# Exploring a minibinder's interface with a phosphohexomutase domain

The target is an alpha-D-phosphohexomutase C-terminal domain-containing protein from Pseudomonas syringae, and the sequence here may be just one domain of it.

Target sequence: MTDVTKFSIIEALEKDAQWGDAKLTTIDGVRVDYPKGWGLVRASNTTPVLVLRFEAETQAELERIQGVFHAELKKVAPDLDLPF

Starting minibinder, 67 residues: SNLHYVRPPRPRRSRENGKYVPVAYVFIFLSDDERTQRIYARLAAMLAAAEEDEDADIDDAALDALL

The site centres on target strand V49–A56, flanked by loops S44–P48 and D79–F84 and by nearby helices. The binder's fourth strand, residues 23–29, pairs with this strand through backbone hydrogen bonds. All structures and swap effects described here are computed predictions, not measurements.

Each trial makes one swap in the binder's running best, which is initially the starting design.

## Trial 1: Y25→H

Q: If you try Y25→H in the binder, what outcome for binding do you anticipate?

A: A predicted improvement, and H25 is carried forward. On the pairing strand, Y25 lies against target R53 and hydrogen-bonds to it. Histidine keeps the packing without the bond, while binder L30 gains contact with target I9. The bond therefore seems dispensable, and a smaller ring may fit better beside the arginine.

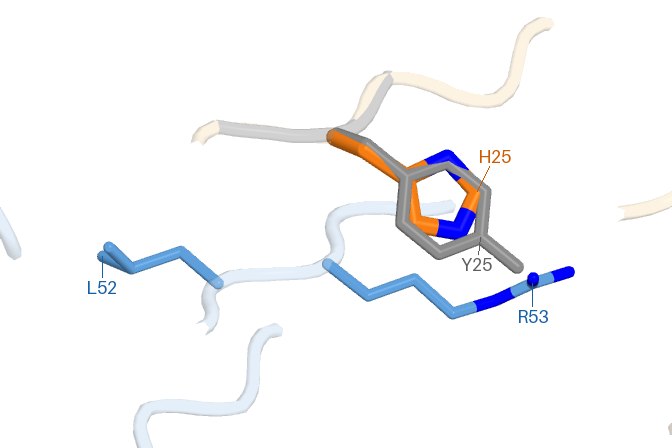
Y25→H, with the old side chain gray, the new one orange, and target L52 and R53 blue. These views use one predicted model apiece and draw its polar contacts as dashes; only those that persist from model to model count as bonds in the text.

## Trial 2: L30→F

Q: Imagine a binder that differs from the running best only by L30→F. How does its affinity compare?

A: Predicted affinity is lower, so leucine stays. Just beyond the pairing strand, L30 nestles among target K6, I9, P48 and L50. Phenylalanine also reaches target T2, T5, V49 and L80, but binder S31 and L67 lose contacts with target loop T46–P48. The larger ring may unsettle its surroundings.

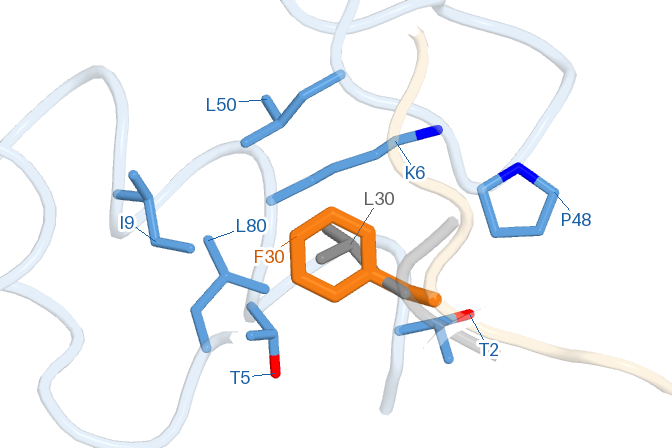
L30→F among target T2, T5, K6, I9, P48, L50 and L80.

## Trial 3: P22→A

Q: What is the expected binding outcome of P22→A?

A: Binding is predicted to fall sharply, so proline stays. Just before the pairing strand, P22 touches target T58, Q59 and L62 and makes a backbone hydrogen bond with target A56. Alanine loses that packing and bonds to target F54 instead, suggesting that the rigid proline helps align the strands.

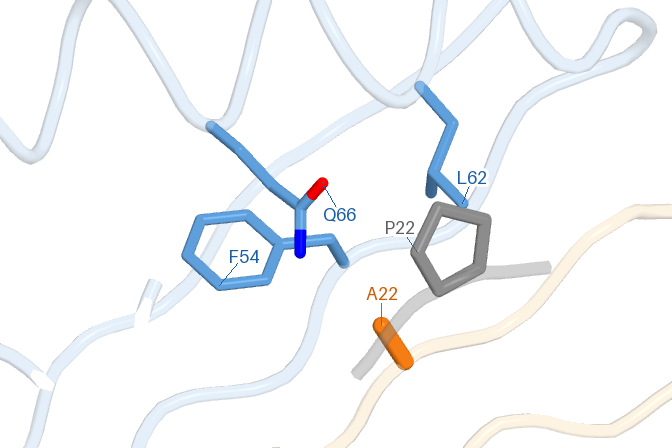
P22→A near target F54, L62 and Q66, with the old binder laid onto the new pose.

## Trial 4: F29→Q

Q: If you try F29→Q, what do you anticipate for binding?

A: A large predicted decline, and the swap is dropped. F29 ends the pairing strand and covers target V49, which glutamine only grazes. A polar amide is probably a poor partner for this hydrophobic spot, even though binder Y40 now touches it.

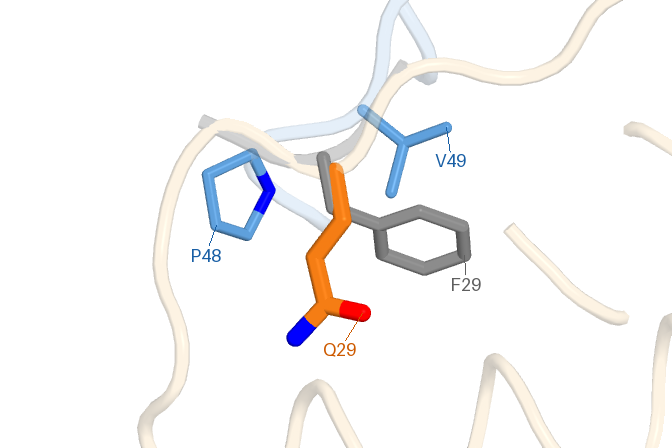
F29→Q beside target P48 and V49.

## Trial 5: S14→D

Q: Suppose only S14→D separates a design from the running best. How does affinity compare?

A: Modelled affinity is lower, so serine remains. In the second strand, S14 hydrogen-bonds to target E55, whereas aspartate sets one negative charge beside another. Binder R12 gains a salt bridge to target E55, but binder E16 loses its own to target R31. Repulsion plausibly drives this rearrangement.

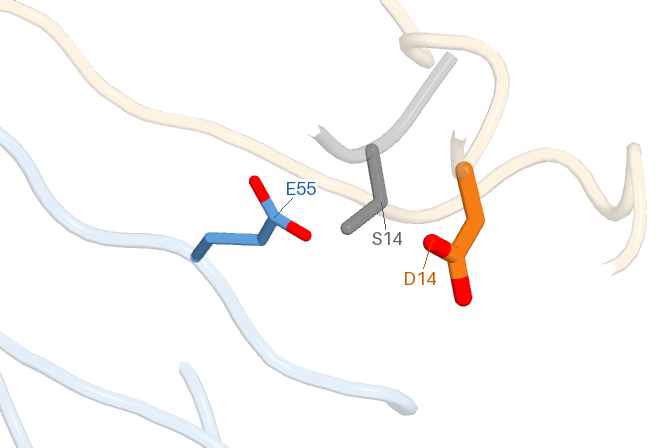
S14→D beside target E55.

## Trial 6: N2→T

Q: What binding outcome is expected from N2→T?

A: Diminished binding is predicted, so asparagine stays. In the N-terminal loop, N2 rests against target D81 and hydrogen-bonds to its backbone. Threonine hardly makes contact, perhaps because it is shorter. Binder H4 picks up a bond to that backbone, apparently without making up the loss.

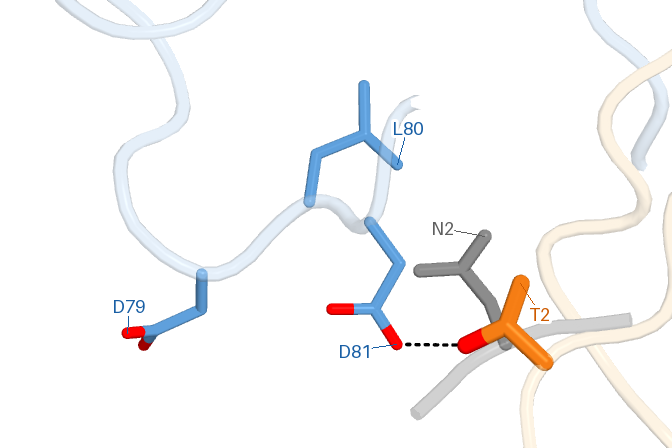
N2→T near target D79, L80 and D81.

## Trial 7: D64→W

Q: If you introduce D64→W, what should happen to binding?

A: A predicted decline, and the swap is set aside. D64, in the second helix, only brushes target R42. Tryptophan packs against target R42, A43, S44 and V51, but binder L67 loses backbone hydrogen bonds to target T46 and T47. The added bulk may displace a more valuable attachment.

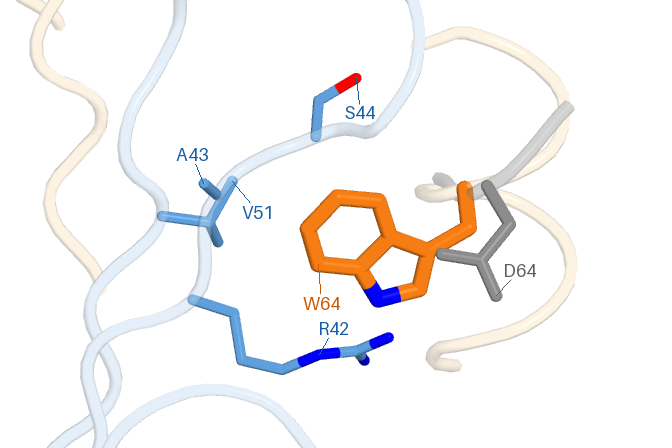
D64→W with target R42, A43, S44 and V51.

## Trial 8: V6→M

Q: Picture the running best with V6→M alone. How does its affinity compare?

A: Computed affinity is lower, so valine remains. From the first strand, V6 contacts target P83, and methionine extends to target F84 as well. Binder I28 trades target L52 for L82, and binder P22 loses target L62. The longer side chain may disturb the surrounding hydrophobic packing.

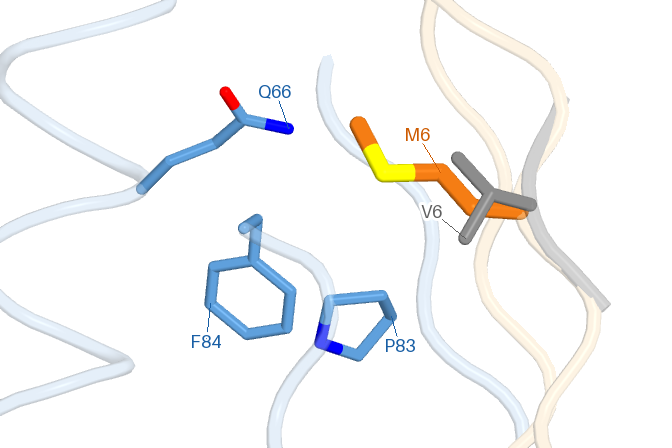
V6→M near target Q66, P83 and F84.

## Trial 9: N2→H

Q: What is the expected binding outcome of N2→H?

A: Weaker predicted binding, so N2 is retained. Histidine only skims target D81 and lacks asparagine's hydrogen bond to its backbone. As with threonine, binder I28 and L30 lose target L80 and I9, respectively. Both replacements are polar, so the amide's particular geometry seems to matter.

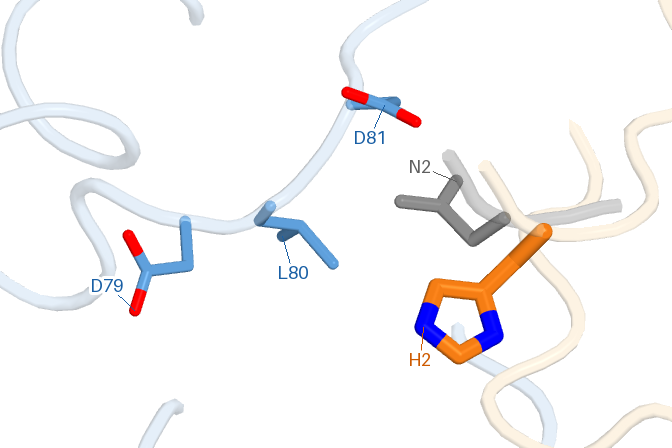
N2→H near target D79, L80 and D81.

## Trial 10: V21→S

Q: If you try V21→S, what do you anticipate for binding?

A: A steep predicted decline, so valine stays. At this third-strand position, both residues make only glancing contact with target E55, A56 and E57. Binder L30 loses target I9, but the contacts do not explain so large an effect.

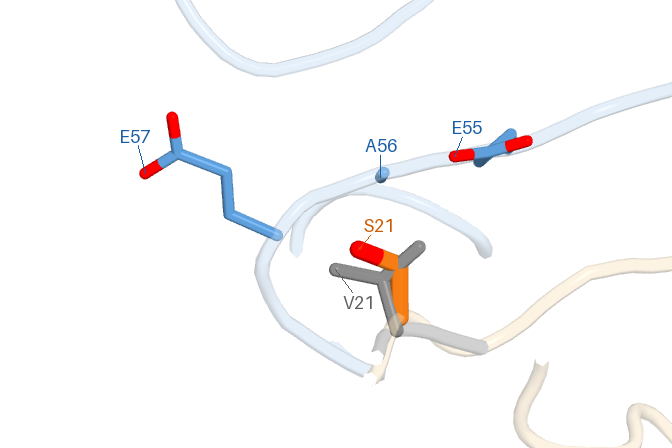
V21→S beside target E55, A56 and E57.

## Trial 11: R35→I

Q: Imagine changing the running best only by R35→I. How does affinity compare?

A: Predicted affinity is much lower, so arginine remains. From the first helix, R35 lightly touches target T46 and T47, while isoleucine has no lasting target contact. Binder L67 loses its bonds to target T46, and binder I28 loses target L52. These indirect losses may outweigh binder D60's new polar contacts with target R42 and N45.

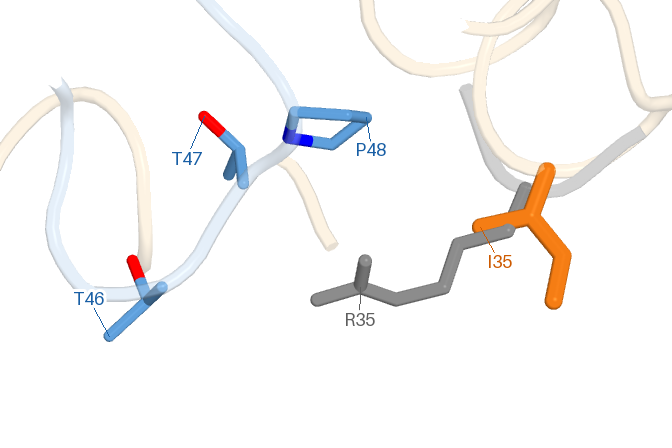
R35→I near target T46, T47 and P48.

## Trial 12: H4→E

Q: What binding outcome do you expect from H4→E?

A: Greatly diminished binding is predicted, and the swap is dropped. H4, in the first strand, leans on target P83. Glutamate scarcely touches it, and binder N2 stops packing against target D81. A negative charge may be unwelcome by this nonpolar proline in an acidic loop.

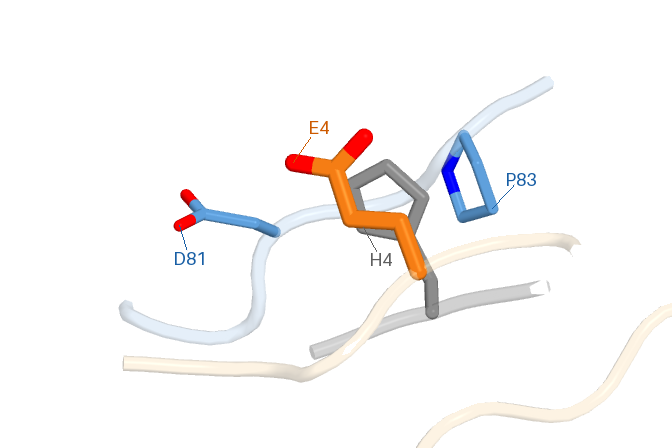
H4→E beside target D81 and P83.

## Trial 13: L67→Y

Q: If you make the swap L67→Y, how should binding respond?

A: With a large predicted decline, so leucine stays. The binder's last residue packs against target V49 while its backbone hydrogen-bonds to target T46 and T47. Tyrosine rests against those threonines but loses the bonds and the valine contact. Despite new contacts elsewhere, the larger ring probably prevents the terminus from seating as before.

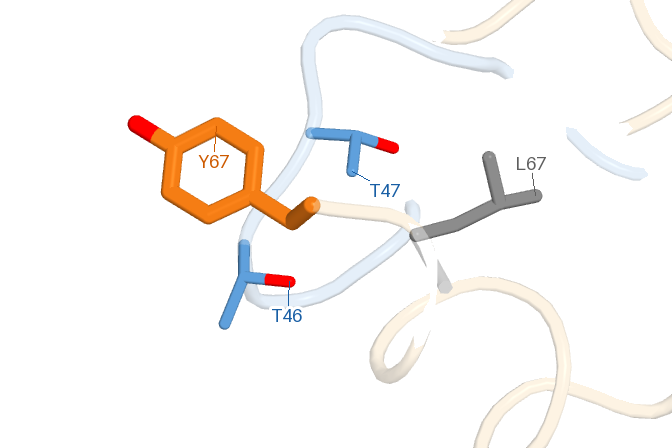
L67→Y near target T46 and T47, with the old binder laid onto the new pose.

## Trial 14: V21→D

Q: Consider the running best with just V21→D. How does its affinity compare?

A: Modelled affinity is far lower, so V21 is kept. Where valine only grazes the target, aspartate presses against target E55 and A56, bringing like charges together. Binder S14 and E16 lose their polar links to target E55 and R31. Repulsion cannot explain serine's result here, however, so both swaps may sacrifice valine's support for the local strand structure.

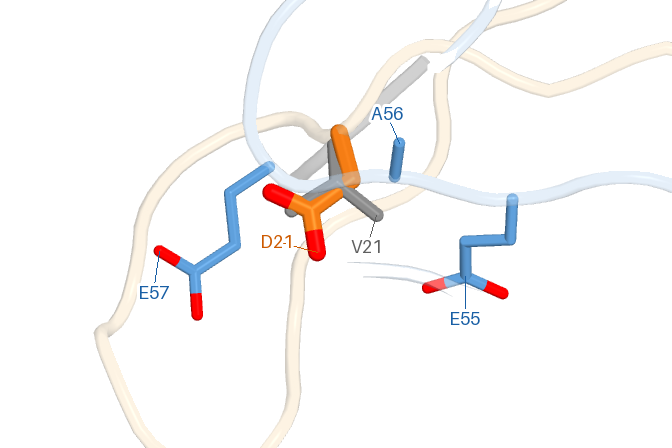
V21→D beside target E55, A56 and E57.

## Trial 15: H4→S

Q: What is the expected binding outcome of H4→S?

A: Improved binding is predicted, and S4 joins H25 in the running best. Serine touches target P83 as histidine does, so the contacts offer no clear explanation. Taken with glutamate's result, this suggests that a small, uncharged side chain suits the position.

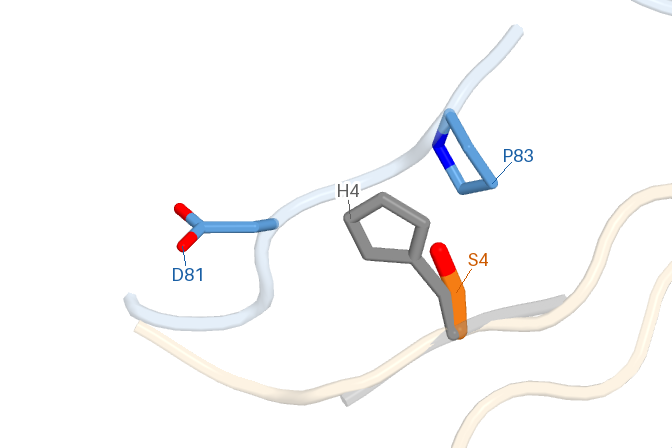
H4→S beside target D81 and P83.

## Trial 16: P22→A

Q: If you try P22→A with S4 in place, what do you anticipate for binding?

A: A large predicted decline, so proline stays. Alanine again gives up the packing against target T58, Q59 and L62, and its backbone bond moves from target A56 to F54. The binder adopts a different pose, supporting the idea that proline sets the strand alignment.

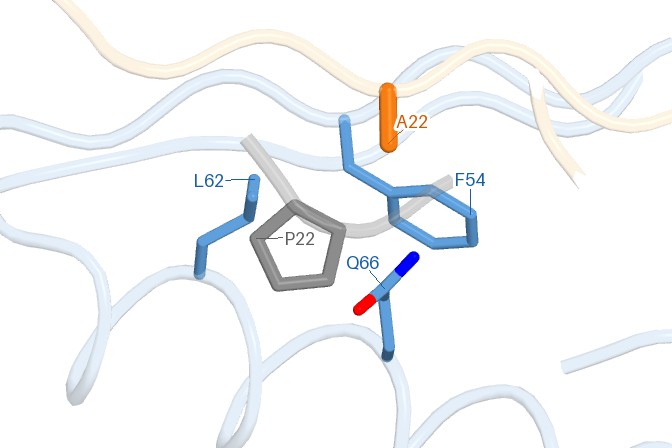
P22→A near target F54, L62 and Q66, with the old binder overlaid on the new pose.

## Trial 17: L30→F

Q: Imagine adding only L30→F to the current running best. How does affinity compare?

A: Predicted affinity is much lower, and leucine remains. Compared with leucine, phenylalanine loses target M1 and gains target I9, V49 and L80. Farther away, the backbones of binder N2 and R15 lose hydrogen bonds to target D81 and E55. As in trial 2, accommodating the ring seems to cost interactions elsewhere.

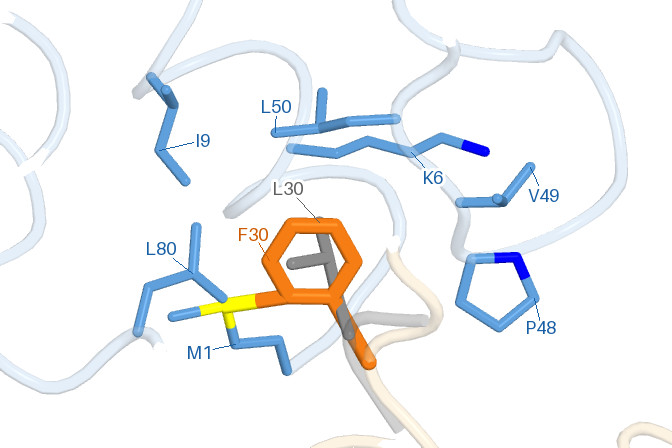
L30→F among target M1, K6, I9, P48, V49, L50 and L80.

## Trial 18: D55→E

Q: What binding outcome is expected from D55→E?

A: Predicted binding is essentially unchanged, and the running best keeps D55. Neither acid holds a steady target contact from this binder loop, although binder A24 gains contact with target L62. A charge-preserving swap away from the interface plausibly matters little.

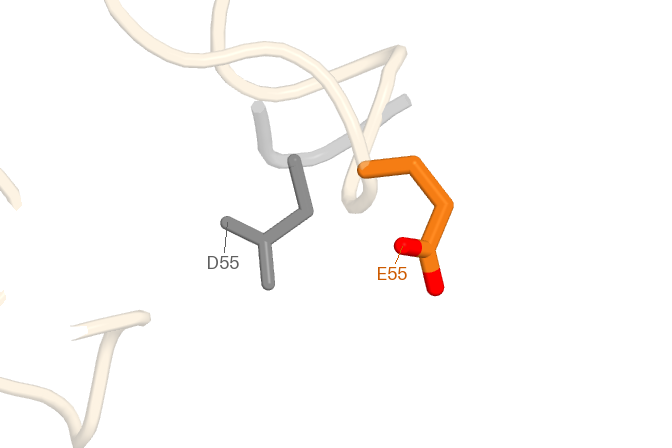
D55→E, with the old binder laid onto the new pose and no target residue close enough to draw.

## Trial 19: S1→H

Q: If you try S1→H, what outcome for binding do you anticipate?

A: A predicted decline, so serine stays. Either residue at the N-terminus only brushes target D81, but with histidine, the backbone of binder N2 loses its hydrogen bond to that aspartate. The ring may nudge its neighbour out of position.

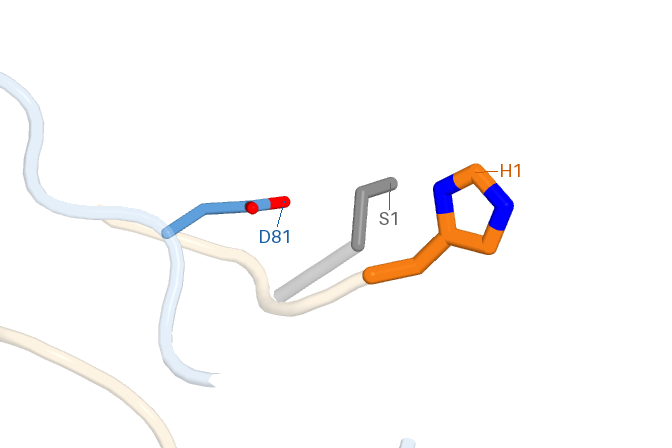
S1→H beside target D81.

## What this target wants from a binder

The best design overall carries Y25→H and H4→S. It is predicted to bind better than the start, and its interface is modelled with confidence.

Final sequence: SNLSYVRPPRPRRSRENGKYVPVAHVFIFLSDDERTQRIYARLAAMLAAAEEDEDADIDDAALDALL

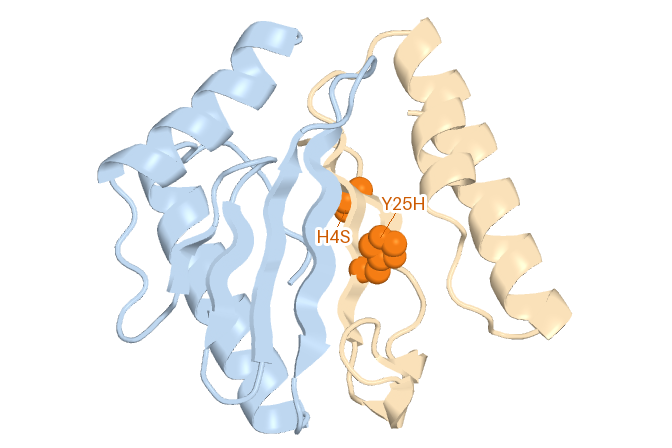
The final complex, with the target pale blue, the binder pale orange, and the side chains from H4→S and Y25→H as orange spheres.

The predictions favor a binder strand paired with target V49–A56, with nonpolar side chains along residues 26–30. Binder P22 appears to set the alignment, F29 covers target V49, and leucine suits position 30 better than phenylalanine. Histidine is preferred to tyrosine at 25, beside target R53, and valine to serine or aspartate at 21.

On one flank, target D81 and P83 favor an asparagine at binder position 2 and compact side chains around it: serine at 1 and 4, and valine at 6. On the other, target T46 and T47 favor the long, polar binder R35 and a terminal leucine whose backbone can hydrogen-bond to them. Binder S14 supplies a neutral hydrogen-bond partner for target E55.

The predictions argue against acidic side chains at binder positions 4, 14 and 21, all near acidic parts of the target. They also disfavor the bulkier residues tried at 6, 30, 64 and 67, where new packing comes with the loss of existing contacts.